The target is a type II toxin-antitoxin system HicA family toxin from a Chloroflexota bacterium.

Target sequence: MRSLNIQLSAEQVLDECRRRGLVVQRERELAGRTGSRHWHLRIPGRGGTLELSAWQGRVWVKVHPLRDGGWANDFARELSLIR

Starting binder sequence: DRFFAREPVEDLSDLWYHAALYGLRARRRGFPFAPALFRLARRLDAAATPAEAARVIEAGFREIRRSARSPEARRLVRRMRREFLRDVRALARQ

The predicted pose of the binder on its target:
């Protein structure tokens, strides 16, 4: 599975996620990438996880196929199309 | 080889997915080490640093090797272990 680059800031993505009812399940630094931020975003009560990352001015999302939940890939693609 | 087909590792969070993918492929082929690969995936999902991931990989492959009896199984296990350790080393250099 490949990451999708996001033109929005991490905070803008988080705001959109909250508006859609996603919650942050986990936030931590990506191992080996000092200063990075990495979130797991989920819909309460459903399978699926959207991973959001920010590092060195880059923002990207990733969905592992085993954690799509019927929604996460579609949402990741929607986010990747926002300017 | 299709057993090893996968996307490149971009960050530490990809390691659990690759272990789970290999677990599914091993299960499909009837290899007895598939459950140990799923256990490795869970432990990799929890690893916070490349150093911790390397330790998890070494311990996980000691367990996996116990269930790899055939020459084919041994070759798959050796290659998987080499790939994971290579990936962790590359991530540690970033």
């Amino acid at each position: 599975m490949r990451s999708l680059n996001i033109q929005l800031s991490a905070e803008q993505v988080l705001d959109e996620c909250r508006r859609r009812g996603l919650v942050v399940q986990r936030e931590r630094e990506l191992a080996g990438r000092t200063g990075s931020r990495h979130w797991h975003l989920r819909i309460p009560g459903r399978g699926g996880t959207l991973e959001l990352s920010a590092w060195q001015g880059r923002v990207w999302v990733k969905v592992h196929p085993l954690r799509d939940g019927g929604w996460a890939n579609d949402f990741a693609r929607e986010l990747s199309l926002i300017r | 080889d299709r057993f090893f087909a996968r996307e490149p590792v971009e960050d530490l969070s990809d390691l659990w997915y690759h272990a789970a993918l290999y677990g599914l492929r091993a299960r499909r082929r009837g290899f007895p080490f598939a459950p140990a690969l799923f256990r490795l995936a869970r432990r990799l999902d929890a690893a916070a640093t490349p150093a911790e991931a390397a330790r998890v990989i070494e311990a996980g492959f000691r367990e996996i090797r116990r269930s790899a009896r055939s020459p084919e199984a041994r070759r798959l296990v050796r290659r998987m272990r080499r790939e994971f350790l290579r990936d962790v080393r590359a991530l540690a250099r970033q």

Every structure and binding effect described here is a computational prediction, not a measurement.

## Mutant 1: S13E, A46L

Looking at S13E and A46L, the predicted binding verdict is favorable. The starting binder has no reliable placement, but now its Glu13, in helix 1, forms salt bridges with target Arg26 and Arg28, hydrogen bonds to His40 and rests against His38. An acid suits this basic patch, despite target Glu51 nearby. Binder Leu46 makes no lasting contact, so Glu13 probably explains the gain. This becomes the current lead.

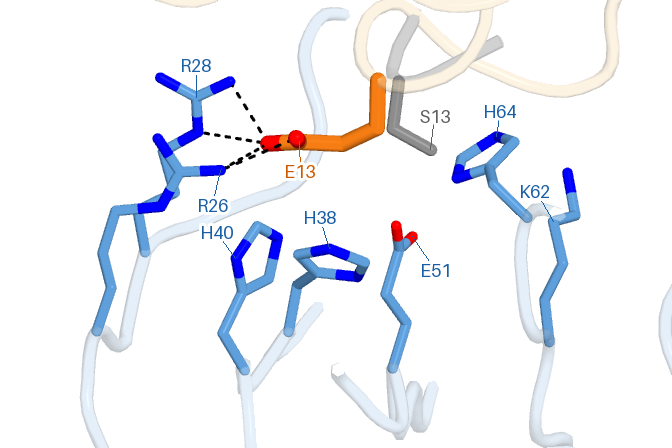
S13E near target Arg26, Arg28, His38 and His40, with the old side chain gray, the new one orange and target residues blue. Dashes in these pictures mark polar contacts in a single prediction; a bond that most other predictions lack is treated as absent in the text.

## Mutant 2: E10S, L24F, A47G

In the presence of E10S, L24F and A47G, predicted binding appears greatly diminished, with no dependable pose. In the current lead, binder Glu10 reaches from a loop to target Ser3 and Lys62, Leu24 touches target Leu66, and Ala47 grazes target Arg28. Serine cannot keep the Lys62 salt bridge, a plausible cause.

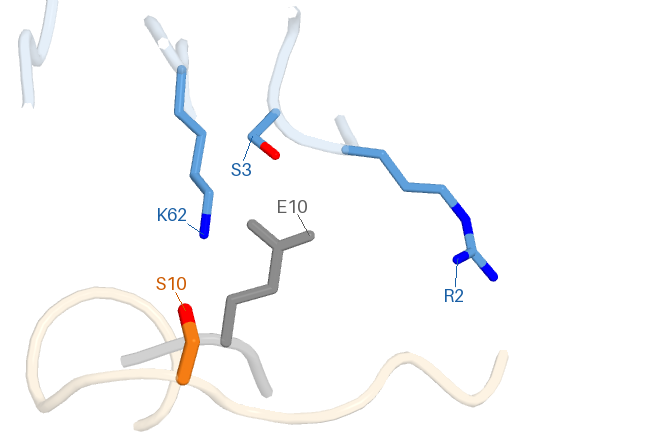
E10S overlaid on the earlier pose, near target Ser3 and Lys62.

## Mutant 3: E7R, D45H

The binder carrying E7R and D45H is predicted to fall far short of the current lead and cannot be placed reliably. Its Glu7 lay against target Met1 and Arg2, and its Asp45, in helix 2, paired with target Arg67. Both mutations remove an acid beside an arginine, so either could be responsible.

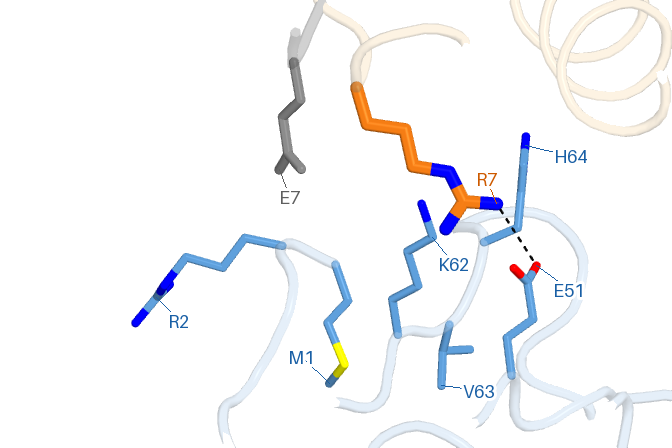
E7R near target Met1 and Arg2.

## Mutant 4: E13G, D45S

For E13G and D45S, the predicted verdict is strongly unfavorable, and the pose becomes uncertain. The binder gives up the acids that paired with target Arg26, Arg28 and Arg67. Glycine may also loosen helix 1.

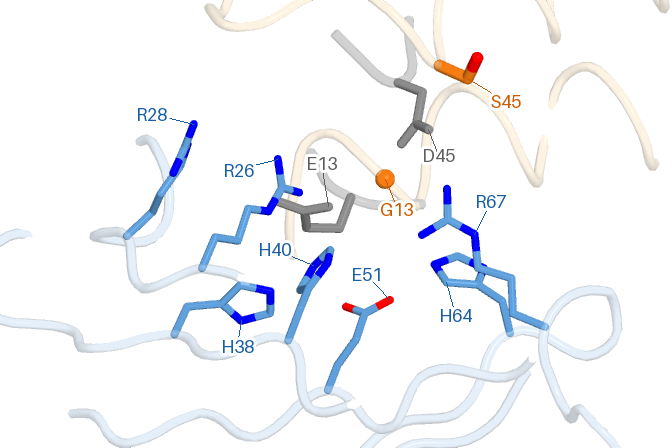
E13G and D45S near target Arg26, Arg28 and Arg67.

## Mutant 5: Y17L, A48G

With Y17L and A48G, modelled binding appears much weaker, and no clear pose emerges. Binder Tyr17 covered target His64, Pro65 and Leu66, whereas Ala48 only brushed target Arg28. Leucine may be too small to replace the ring, though glycine could also unsettle its loop.

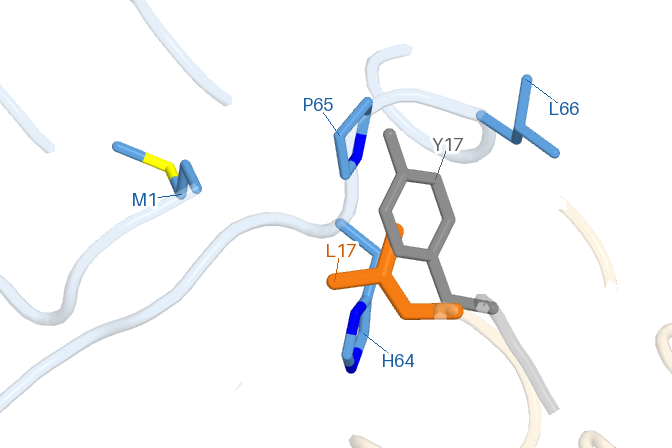
Y17L near target His64, Pro65 and Leu66.

## Mutant 6: P50I, E63R

Carrying P50I and E63R, the binder far outperforms the current lead in predicted binding. Both sit in helix 3, where Ile50 meets target Ala31 as proline did, and position 63 stays out of steady contact. Binder Asp14 and His18 newly touch target Met1, but these small changes do not readily explain so large a gain. Both mutations are carried forward.

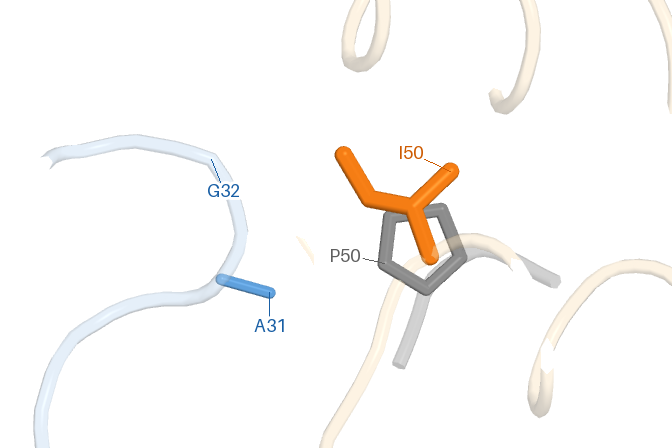
P50I near target Ala31 and Gly32.

## Mutant 7: E13S, A90R

Looking at E13S and A90R, the computed verdict is strongly unfavorable. Binder Ser13 hydrogen bonds to target Glu51 and, through backbone, His64, but the salt bridges to Arg26 and Arg28 are gone. Binder position 90 has no steady contact before or after, which points to the missing Glu13 charge.

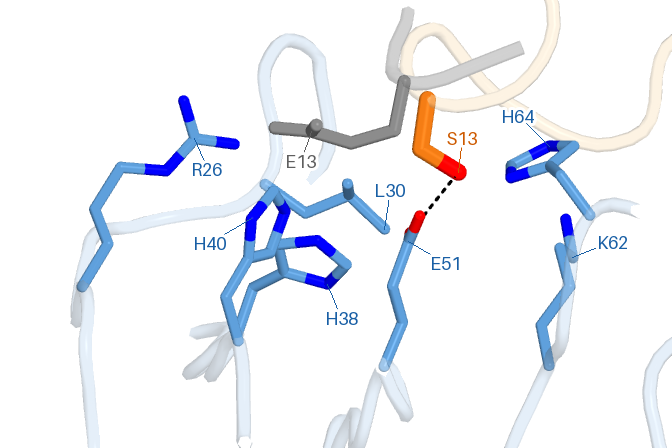
E13S near target Arg26, His40, Glu51 and His64.

## Mutant 8: L12N, A48N, F84L

In the presence of L12N, A48N and F84L, predicted binding drops sharply and the placement is unreliable. Binder Leu12 rested on target Ala31, Ala48 skimmed target Arg28 and Ala31, and Phe84 had no stable target contact. These contacts single out no cause, and an effect on the binder's fold is possible.

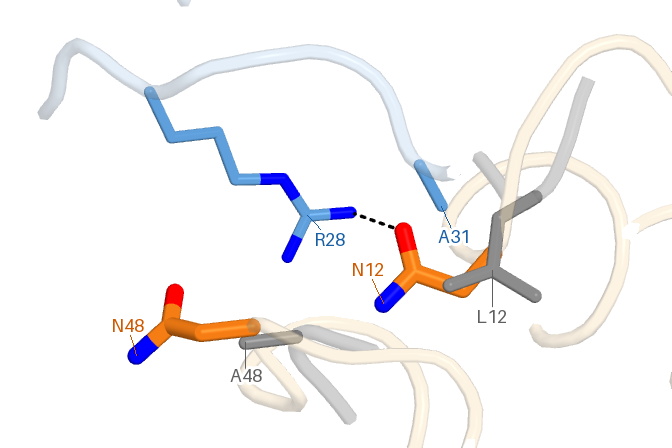
L12N and A48N near target Arg28 and Ala31.

## Mutant 9: E10D, L24D, A47Q

With E10D, L24D and A47Q, the binder is expected to bind far worse than the current lead, and its pose is unresolved. Binder Asp10 keeps the charge but may be too short to span target Ser3 and Lys62. Asp24 puts a charge where leucine met hydrophobic target Leu66. Gln47 replaces an alanine that had a backbone hydrogen bond with target Arg28.

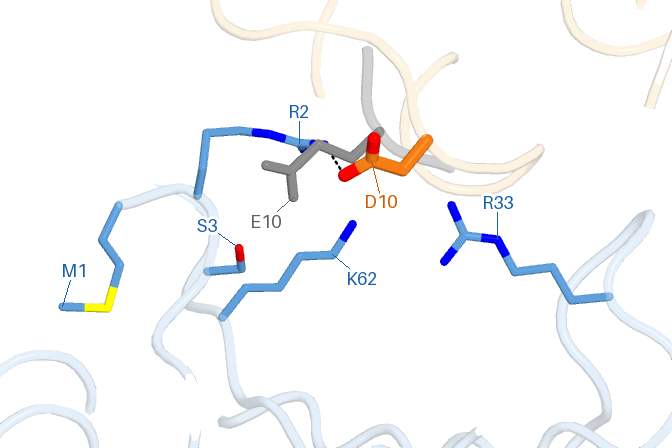
E10D near target Ser3, Arg33 and Lys62.

## Mutant 10: W16E, L24F

For W16E and L24F, the predicted verdict is neutral. Binder Trp16 lay across target His64, Leu66 and Arg67, and Glu16 trades this for a salt bridge to Arg67. Binder Phe24 keeps the Leu66 contact, making it an unlikely sole cause of mutant 2's decline. Binder contacts increase at target Leu66 and Arg67 and recede at Met1, perhaps balancing out. Neither mutation is kept.

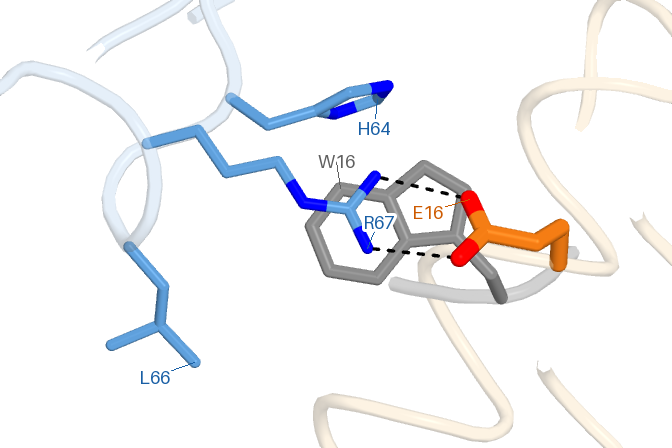
W16E near target His64, Leu66 and Arg67.

## Mutant 11: E13D, D14S, Y17K

With E13D, D14S and Y17K, computed binding appears greatly diminished, leaving no trustworthy pose. In the binder's helix 1, Asp13 has less reach toward target Arg26 and Arg28, Ser14 cannot form the salt bridge to target Lys62, and Lys17 replaces the ring over target His64 to Leu66. Their effects cannot be separated.

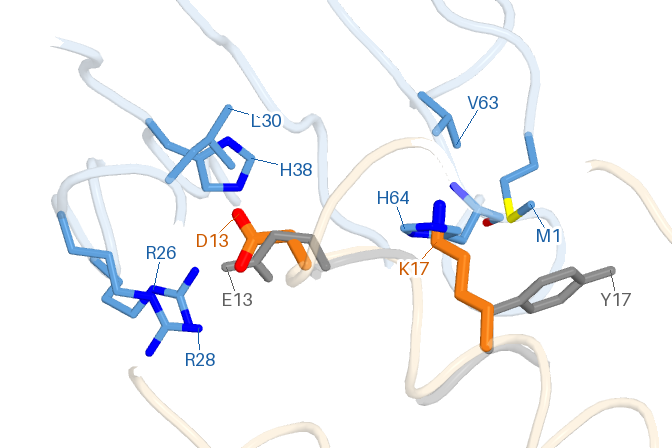
E13D and Y17K overlaid on the earlier pose, near target Arg26, Arg28 and His64.

## Mutant 12: L12N, L46E, A47V

The binder carrying L12N, L46E and A47V outperforms the current lead in predicted binding. Its Asn12 still touches target Ala31 and adds a hydrogen bond to that residue's backbone, so L12N alone probably does not explain mutant 8. Binder Glu46 and Val47 only graze target Arg28, whose backbone hydrogen bond passes from binder position 47 to Asp45. Binder Glu7 gains a hydrogen bond to the backbone of target Arg2. The added polar contacts may outweigh some lost packing at target Met1 and Leu66. All three mutations are carried forward.

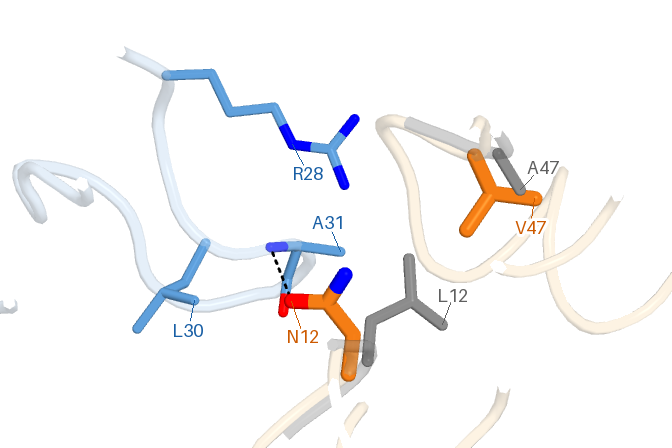
L12N and A47V near target Arg28 and Ala31.

## Mutant 13: W16F, V47P

Looking at W16F and V47P, the predicted verdict is strongly unfavorable, with no settled pose. Binder Trp16 touched target His64 and Arg67, while Val47 sat at the edge of target Arg28. Since position 16 tolerated glutamate earlier, proline distorting the loop after Asp45 is a reasonable suspect.

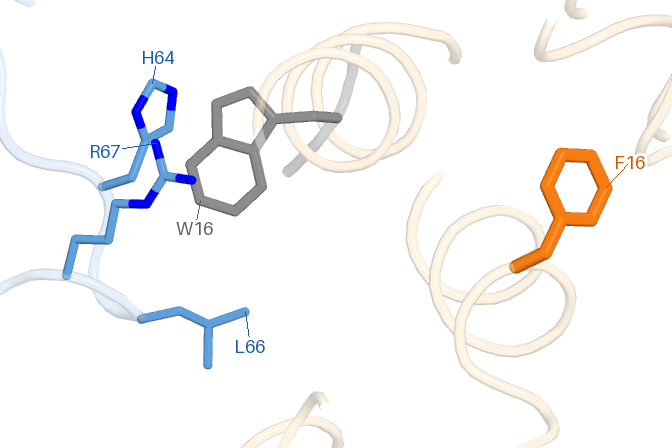
W16F overlaid on the earlier pose, near target His64 and Arg67.

## Mutant 14: E10Q, E13I

In the presence of E10Q and E13I, modelled binding falls steeply and the docking is uncertain. Binder Gln10 can still hydrogen bond but lacks the charge for target Lys62. Ile13 offers neither charge nor side-chain hydrogen bonds to target Arg26, Arg28, His38 and His40.

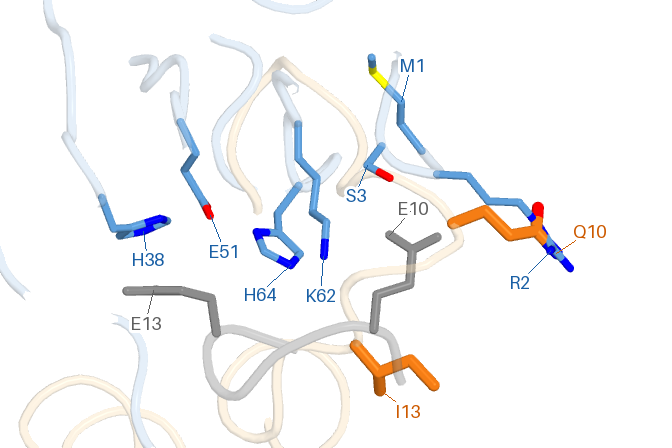
E10Q and E13I overlaid on the earlier pose, near target Ser3, His38 and Lys62.

## Mutant 15: D14E, I50S

Carrying D14E and I50S, the binder is predicted to trail the current lead badly and has no firm placement. Its Asp14 engaged target Lys62 and His64, and the longer glutamate may fit poorly there. Ser50 offers less nonpolar surface to target Ala31 and Gly32 than isoleucine did.

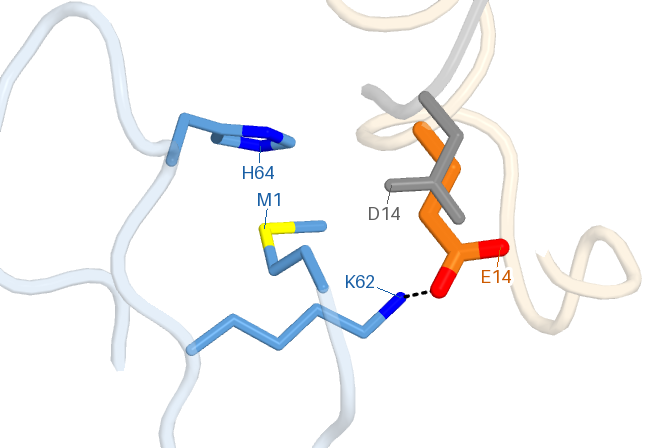
D14E near target Lys62 and His64.

## Mutant 16: E7R, E10K

For E7R and E10K, the computed verdict is strongly unfavorable, without a credible pose. The two binder glutamates contacted the target's N-terminus, and Glu10 also paired with target Lys62. Reversing both charges probably brings repulsion from target Arg2 and Lys62.

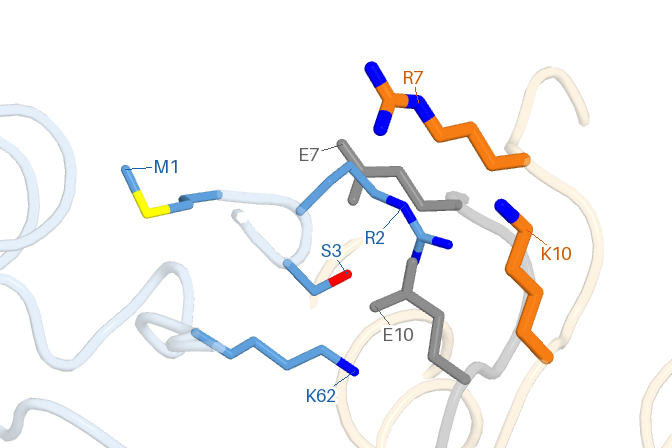
E7R and E10K near target Arg2, Ser3 and Lys62.

## Mutant 17: E7M, P8A, V47A

With E7M, P8A and V47A, predicted binding appears essentially unaffected. Binder Met7 lies against target Met1 and Arg2 without glutamate's hydrogen bond, Ala8 loses proline's contact with target Arg2, and Ala47 regains the backbone hydrogen bond with target Arg28. Position 7 thus seems not to require an acid. The current lead stays.

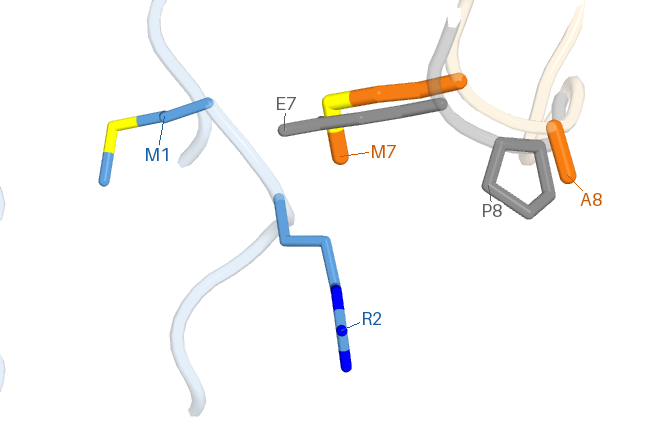
E7M and P8A near target Met1 and Arg2.

## Mutant 18: E10Y, D14E

The binder carrying E10Y and D14E falls far below the current lead in predicted binding, and its position is unclear. Both mutations alter binder acids that paired with target Lys62, one becoming a bulky neutral ring and the other a longer acid. Either could disrupt that site.

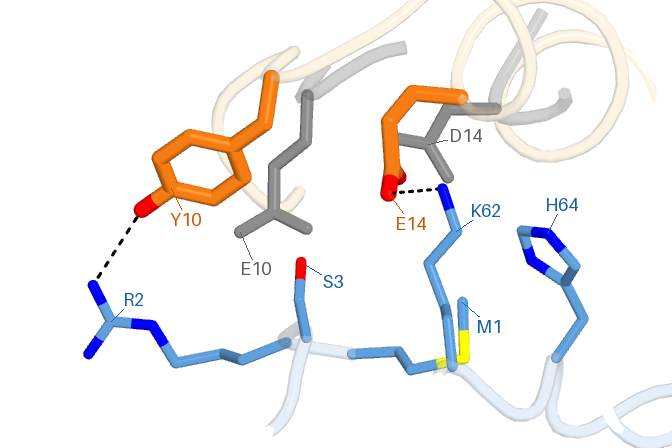
E10Y and D14E near target Ser3, Lys62 and His64.

## What the predictions favor

The best design overall is mutant 12, with a confidently modelled interface and far better predicted binding than the start. It carries L12N, S13E, A46E, A47V, P50I and E63R.

Final binder sequence: DRFFAREPVEDNEDLWYHAALYGLRARRRGFPFAPALFRLARRLDEVATIAEAARVIEAGFRRIRRSARSPEARRLVRRMRREFLRDVRALARQ

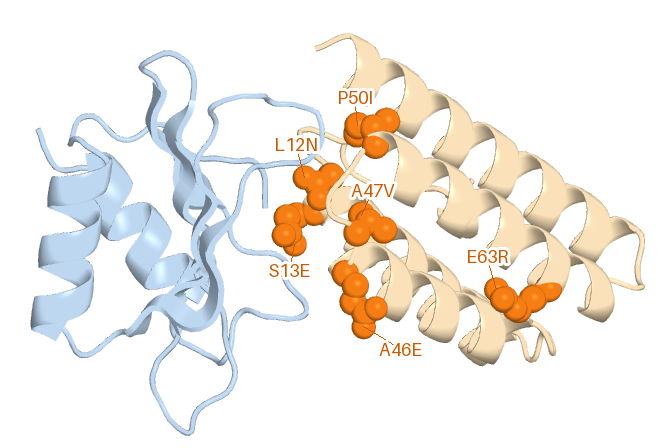
The final complex, with the target pale blue, the binder pale orange and side chains that differ from the start as orange spheres.

The predictions favor acids placed against the target's basic residues. Binder Glu13, facing target Arg26 and Arg28, has the strongest support. Binder Glu10, Asp11 and Asp14 surround target Lys62, and binder Asp45 pairs with target Arg67.

Around these charges, the models favor binder Tyr17 over target His64 to Leu66, a hydrophobic residue at binder position 24 against Leu66, and binder Asn12 and Ile50 beside target Ala31. Binder positions 7, 8 and 16 accept some substitutions.

Avoid neutralizing, reversing or resizing the acids at binder positions 10, 13, 14 and 45, replacing Tyr17, or putting arginine at 7 or glycine or proline in the loop at 47 and 48. Every mutant with such a change has much worse predicted binding, although each carries other mutations, so individual blame remains an inference.